The starting design was a 65-residue helical minibinder that laid its second helix across a strand and a helix of the target, an archaeal phosphoribosyltransferase domain-containing protein. All structures and changes in binding described here came from computer prediction, with nothing measured experimentally.

Target: MSSVTHIDLNIKRINRLNYPGERKFMIVHSLDGILEPIRPEKLRYVMQELMSEVKQQHGIQQGDYILGLDSGGIVPGVTASLITKLPLYIAYKAELEIENKLNFYEPGSANPNVFVYNLPIQGRAIIIDDEIRTGRTIENCIMSFEMLEKDINSIVVPVESTKFNARKKVEELGYNLFSYGLHDF

Starting design: MREYAKILGLPEGISPPRLALIKTAVNPNVSRETFAKFLRKSGVSEKNIEKTLEKYEELVKEKKQ

The predicted pose of the binder on its target:
Amino acid sequence: MSSVTHIDLNIKRINRLNYPGERKFMIVHSLDGILEPIRPEKLRYVMQELMSEVKQQHGIQQGDYILGLDSGGIVPGVTASLITKLPLYIAYKAELEIENKLNFYEPGSANPNVFVYNLPIQGRAIIIDDEIRTGRTIENCIMSFEMLEKDINSIVVPVESTKFNARKKVEELGYNLFSYGLHDF
Amino acid sequence: MREYAKILGLPEGISPPRLALIKTAVNPNVSRETFAKFLRKSGVSEKNIEKTLEKYEELVKEKKQ
């Protein structure tokens, strides 16, 4: 537990303008570069704390890999990959003509279909997004992993809403959620 | 490929999250049994399950080639 040096992520809800998706707002925070620049030391510190907890509670082993979710999970995902030295896969909202793909749906997004290509046959994914609110995107991603019988080490999201019990949903599916900053909206 | 639900003869109005699962499931490494469980959870009638599985197996066979 690292509560002694806990950093405030300055979490806010900001309305979107002219957005065709159903989710008309964005959860913004210190790690996304929207209200303020991303501070490299802050980003590294938060992700180091999260990956240390993953290692302590579940281990990180040969064959594990990072999966960063487009768009908010890319920056934390790259950071986690550099810290752990694990290979990085990125799930993109671009559908490409590549046979070996995993697809899941991001509810509320203007561009909701998310794809990841050429995941390894073996090994465990550490799935990273920047935030979790309803948990629906993560649930959908998990269902696609299970369809392909691929293993998941853990779910890592720096920012967690407590409003919708997403943590409970992830845990009821049999997986562990690691987060850093909490909010209730 | 985005029309797999149509090729499989599944009803119109399938939710987008389930369409993404179907697209993922058209894969040589997904067993007939795993896909059948998905179909039952998706509400496909028992009378249509076997017919859908036959189409699924043909579709997966094509991807092996």

Binder Pro16, Pro17 and Ala20 rested on the target strand from Asn103 to Tyr105, and binder Thr24 hydrogen-bonded to its backbone. Binder Leu21, Thr24, Ala25, Val30 and Phe38 gathered around target Met147, while Lys23 and Lys63 formed salt bridges with target Glu95 and Glu99. Throughout, residues numbered 95 and above are the target's, and lower numbers are the binder's. The best design at each point served as the reference.

Trial 1 introduced p.Pro28Tyr in helix 2, where proline had no steady target contact. The variant ranked better and became the reference. Tyrosine lay against target Asn100, Lys101, Leu102 and Leu148, and binder Asn27 gained a hydrogen bond to the Lys101 backbone. The large ring probably covered surface that proline could not reach.

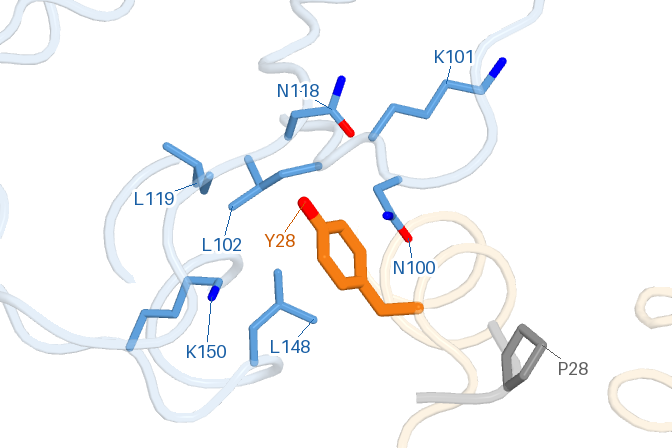
The p.Pro28Tyr site near target Asn100, Lys101, Leu102 and Leu148, with the old side chain gray, the new one orange and target residues blue. In every panel, a dashed line is a polar contact in that particular model; some don't hold up in repeat predictions, and the text doesn't count them.

Trial 2 combined p.Thr24Leu and p.Val30Tyr. Threonine had touched target Leu102 and Leu148 and bonded to the Asn103 backbone, while the loop valine touched Met147. Predicted affinity decreased sharply, and no reliable binding arrangement emerged. Leucine lacks threonine's hydroxyl and tyrosine is much bulkier than valine, so either could have been responsible.

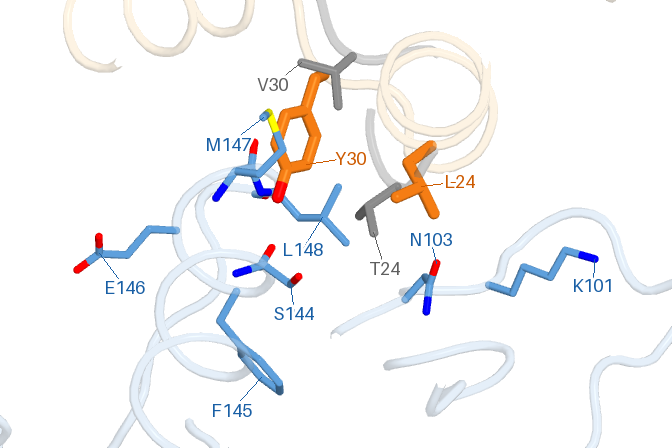
The p.Thr24Leu and p.Val30Tyr sites with target Asn103, Met147 and Leu148.

Trial 3 paired p.Tyr28Arg with p.Thr34Val, replacing the new ring and a helix 3 threonine that touched target Met147 and hydrogen-bonded to Glu149. This was a large predicted loss. Arginine bonded to the Lys101 backbone and touched Leu148, and valine met Glu149 without a hydrogen bond. The binder shifted, drawing Ala20 off the target strand, perhaps because the ring no longer anchored it.

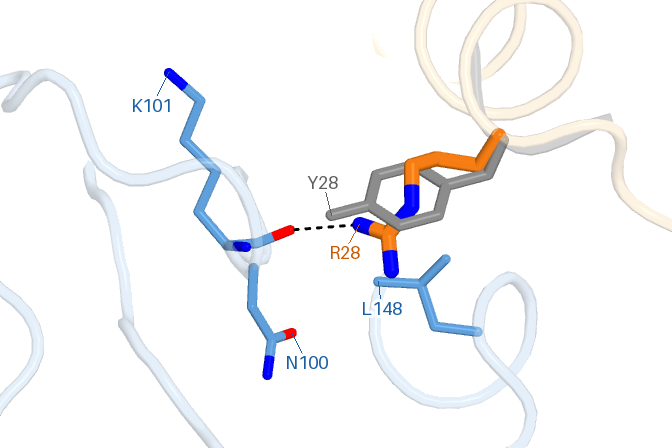
The p.Tyr28Arg site with target Asn100, Lys101 and Leu148.

In trial 4, p.Pro16Leu and p.Asn27His altered both ends of helix 2, where proline touched target Tyr105 and asparagine bonded to the Lys101 backbone. The pair ranked far worse and could not be placed with confidence. Either proline's rigidity or asparagine's compact polar group may have been missed.

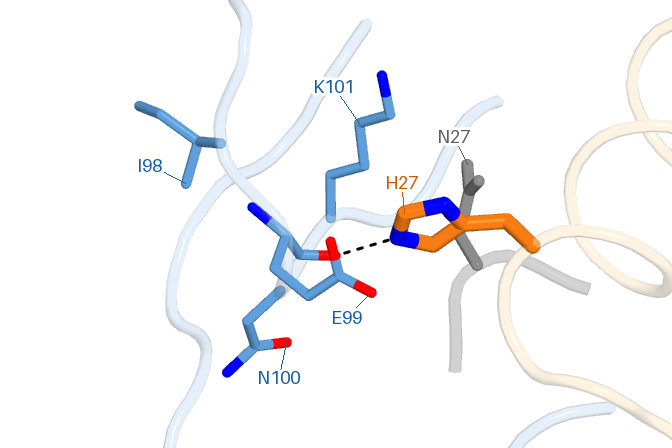
The p.Asn27His site beside target Ile98 through Lys101.

Trial 5 made p.Glu3Gln, at a helix 1 position without steady target contact, and p.Lys23Arg, where lysine now hydrogen-bonded to target Asn103. Predicted affinity increased, and both substitutions were carried forward. Arginine kept that bond, and glutamine stayed clear of the target. The contacts did not explain the gain.

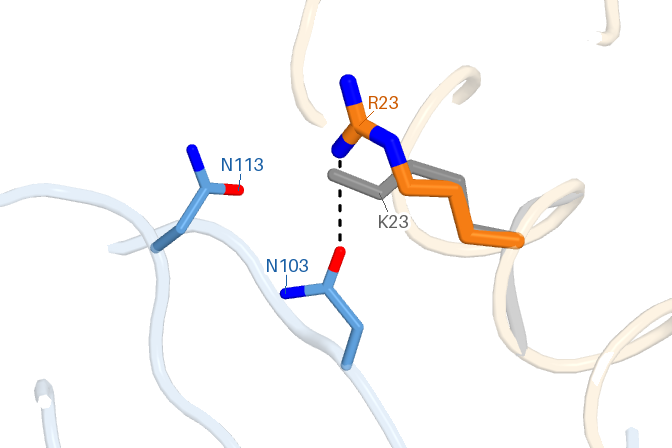
The p.Lys23Arg site with target Asn103 and Asn113.

Trial 6 tested p.Ala25Gln alone, at an alanine resting against target Met147. It ranked worse. Glutamine still touched the methionine, but binder Val30 lost contact with it and Thr34 lost its bond to Glu149. A longer side chain probably crowded these neighbors.

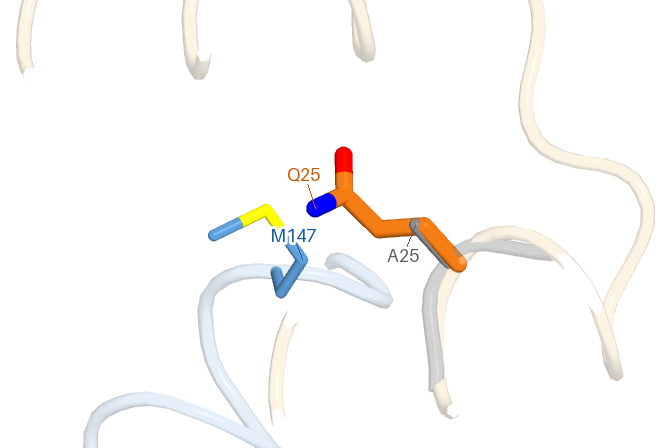
The p.Ala25Gln site with target Met147.

Trial 7 joined p.Pro16Glu to p.Ala25Met, changing residues that touched target Tyr105 and Met147, respectively. The combination was expected to reduce affinity greatly. Both new residues kept those partners, but the same Val30 and Thr34 contacts disappeared. That repetition suggested limited room at position 25, although the glutamate may have added to the cost.

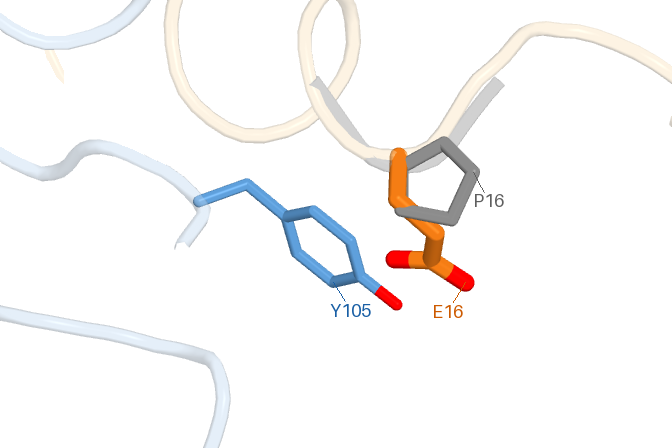
The p.Pro16Glu site with target Tyr105.

Trial 8 brought together p.Leu21Ala and p.Asn27Asp. Leucine had spanned target Met143, Ser144 and Met147, and asparagine had held the Lys101 backbone. The variant ranked far below the reference. Alanine reached only Met143, and aspartate merely grazed Asn100 and Lys101. Lost hydrophobic packing was a plausible cause, though neither substitution was isolated.

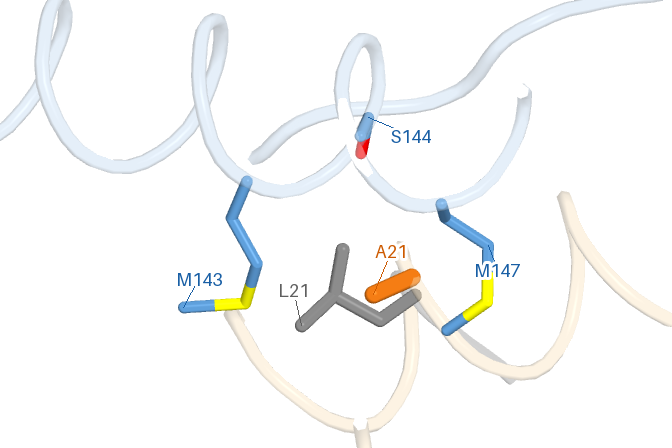
The p.Leu21Ala site with target Met143, Ser144 and Met147.

In trial 9, p.Ala20Asp replaced an alanine against target Asn103 and Phe104, and p.Phe38Met replaced a helix 3 ring against Met147. A large predicted loss followed, with no dependable model of the complex. Burying a charge against the strand could have been costly, as could losing the ring.

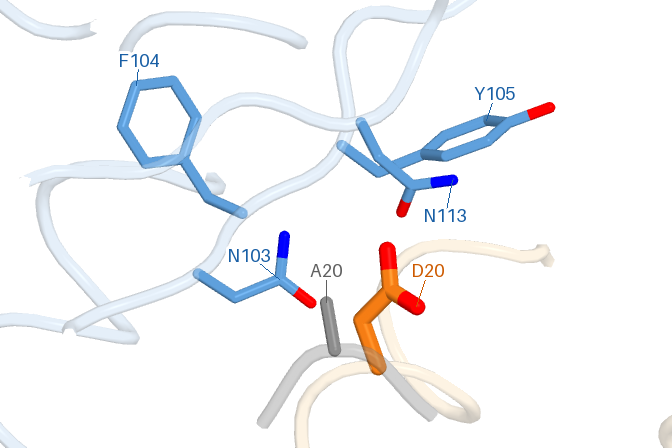
The p.Ala20Asp site with target Asn103, Phe104, Tyr105 and Asn113.

Trial 10 combined p.Asn27Asp, at the residue bonded to the target Lys101 backbone, with p.Val44Phe, at a loop position without steady target contact. The pair was expected to enhance affinity and entered the reference. Aspartate bonded to the backbones of both Asn100 and Lys101, binder Tyr28 bonded to the Asn100 backbone, and Arg23 formed a salt bridge with Glu95. Thr34's bond to Glu149 was lost. A carboxylate accepts hydrogen bonds from backbone amides well, which may explain the gain, although Phe44 could have helped without touching the target. The contrast with trial 8 pointed toward Leu21 as the source of that earlier loss.

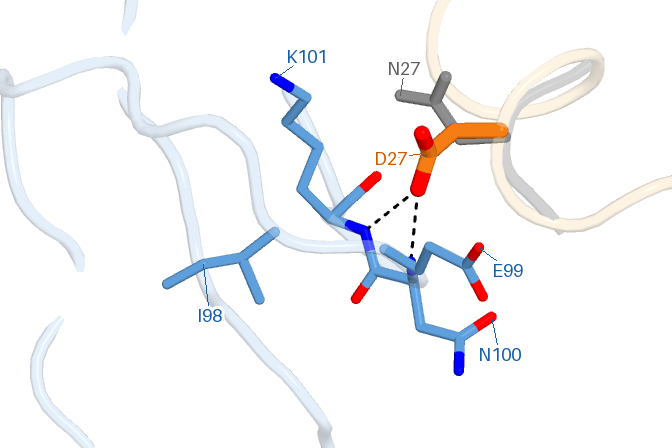
The p.Asn27Asp site with target Ile98, Glu99, Asn100 and Lys101.

Trial 11 made p.Leu21Tyr and p.Asp27Gln, replacing the leucine on target Met143 and Met147 and the aspartate bonded to Asn100 and Lys101. Predicted affinity decreased steeply, leaving the binder's position uncertain. Tyrosine may have been too bulky, or glutamine too long for the backbone bonds.

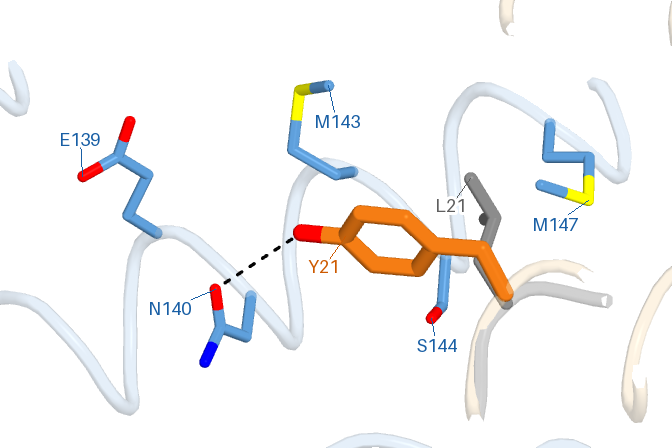
The p.Leu21Tyr site with target Asn140, Met143, Ser144 and Met147.

Trial 12 paired p.Met1Phe, at a terminus without steady target contact, with p.Leu21Arg, at the leucine touching both target methionines. It ranked far worse. Phenylalanine reached Glu95, but arginine touched only Met143, and binder Thr24 and Phe35 also came away from Met147. A charged side chain probably suited this greasy patch poorly.

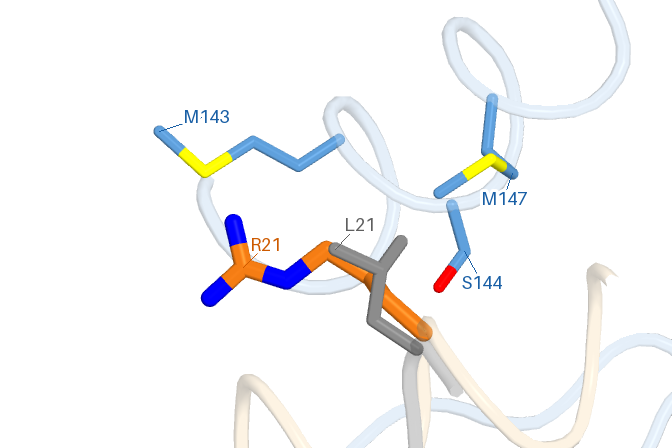
The p.Leu21Arg site with target Met143, Ser144 and Met147.

In trial 13, p.Arg23Ser changed the salt-bridge partner of target Glu95, and p.Phe38Tyr changed a ring then touching Met143, Glu146 and Met147. The result was a predicted loss. Serine only brushed Asn103, tyrosine kept only Met147, and binder Asp27 let go of Asn100. The missing charge, the added hydroxyl or both could have loosened the fit.

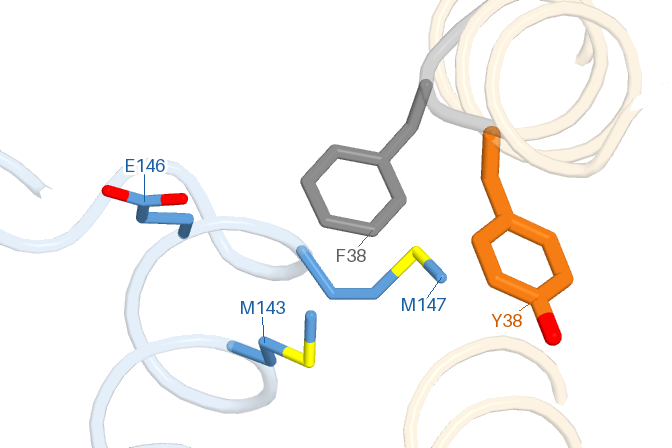
The p.Phe38Tyr site with target Met143, Glu146 and Met147.

Trial 14 combined p.Tyr4Phe, at a helix 1 position lacking steady target contact, with p.Leu21Pro, against target Met143 and Met147. The variant ranked much worse and yielded no trustworthy placement. Proline cannot donate a backbone hydrogen bond and may have distorted helix 2, besides removing leucine's packing.

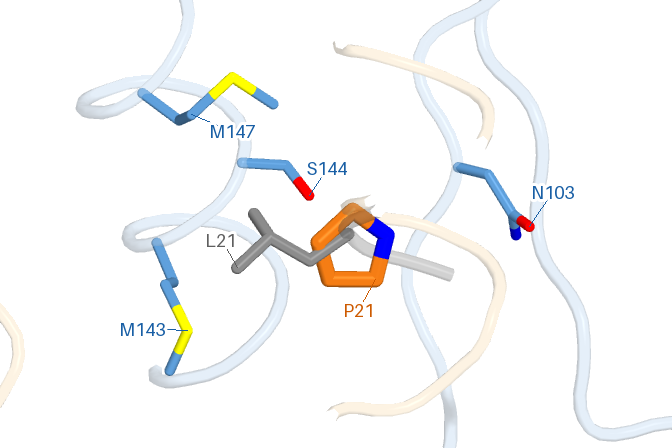
The p.Leu21Pro site with target Asn103, Met143, Ser144 and Met147.

Trial 15 introduced p.Asp27Leu and p.Phe38Trp, replacing the aspartate bonded to the target loop and the ring on Met143, Glu146 and Met147. Together they were expected to reduce affinity substantially. Leucine touched Lys101 without hydrogen bonding, tryptophan met only Met147, and binder Arg23 sat near the like-charged Lys101. Both lost bonds and excess bulk may have contributed.

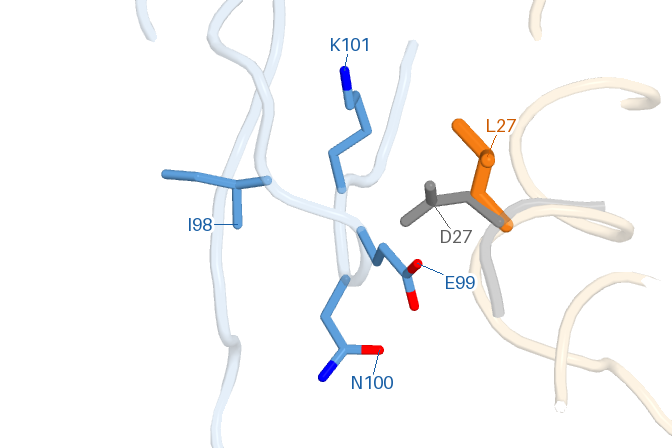
The p.Asp27Leu site beside target Ile98 through Lys101.

Trial 16 made p.Val30Gln and p.Phe38Ser, at two hydrophobic residues touching target Met147. Predicted affinity decreased markedly. Both new residues hydrogen-bonded to the Met147 backbone, but position 38 no longer reached Met143 or Glu146. The added bonds apparently could not make up for the lost nonpolar packing.

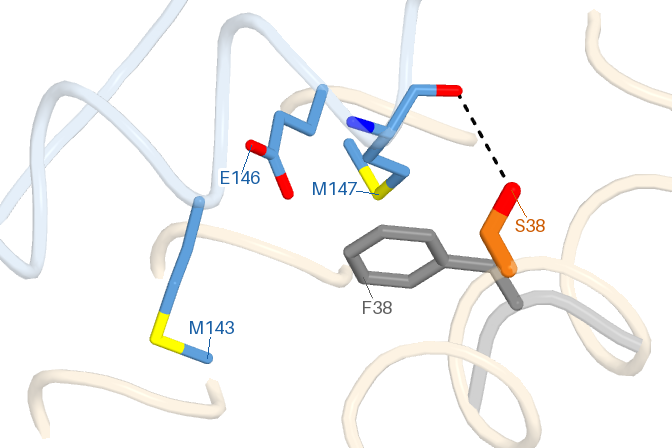
The p.Phe38Ser site with target Met143, Glu146 and Met147.

Trial 17 tested p.Phe35Asn alone, at a helix 3 ring that touched target Met147. This was a large predicted loss. Asparagine still met the methionine, so the contacts offered little explanation. The smaller polar group may have covered it less well or weakened the binder's own core.

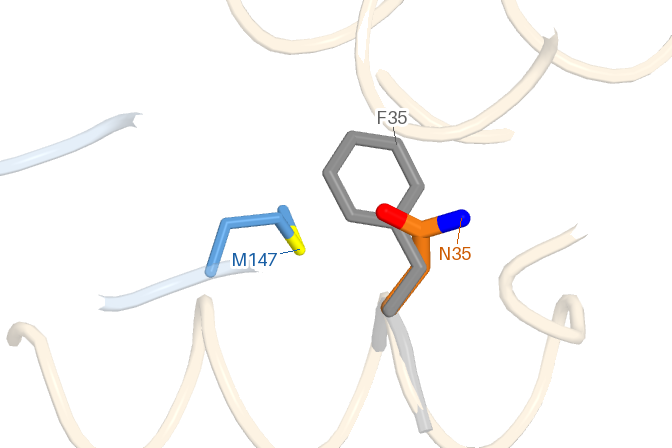
The p.Phe35Asn site with target Met147.

The best design overall came from trial 10 and carried p.Glu3Gln, p.Lys23Arg, p.Asn27Asp, p.Pro28Tyr and p.Val44Phe. It ranked far better than the start, with a confidently predicted interface.

Final design: MRQYAKILGLPEGISPPRLALIRTAVDYNVSRETFAKFLRKSGFSEKNIEKTLEKYEELVKEKKQ

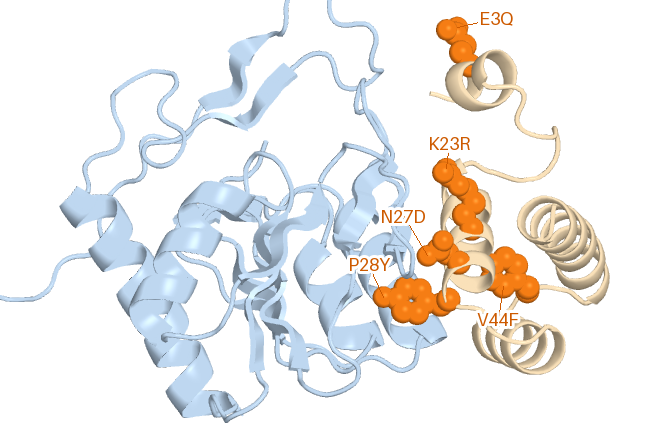
The final complex, with the target pale blue, the binder pale orange and side chains that differ from the start as orange spheres.

The predictions favored a close hydrophobic collar around target Met147, built from binder Leu21, Val30, Phe35 and Phe38, with a small alanine at 25. Along the target strand, the favored design kept Pro16 and Pro17 on Tyr105, a small Ala20, and Thr24 bonded to the Asn103 backbone. Near the target loop, the predictions favored a tyrosine ring at 28 reaching Leu102 and Leu148, a short hydrogen-bond acceptor such as aspartate at 27, and a positive side chain at 23 within reach of Glu95.

They disfavored polar, charged or oversized replacements in the collar, a proline at 21, and the loss of backbone hydrogen bonds at 24 or 27. The evidence was most direct at positions 25, 28 and 35, which were changed singly, while the other preferences were inferred from paired substitutions or from contacts alone.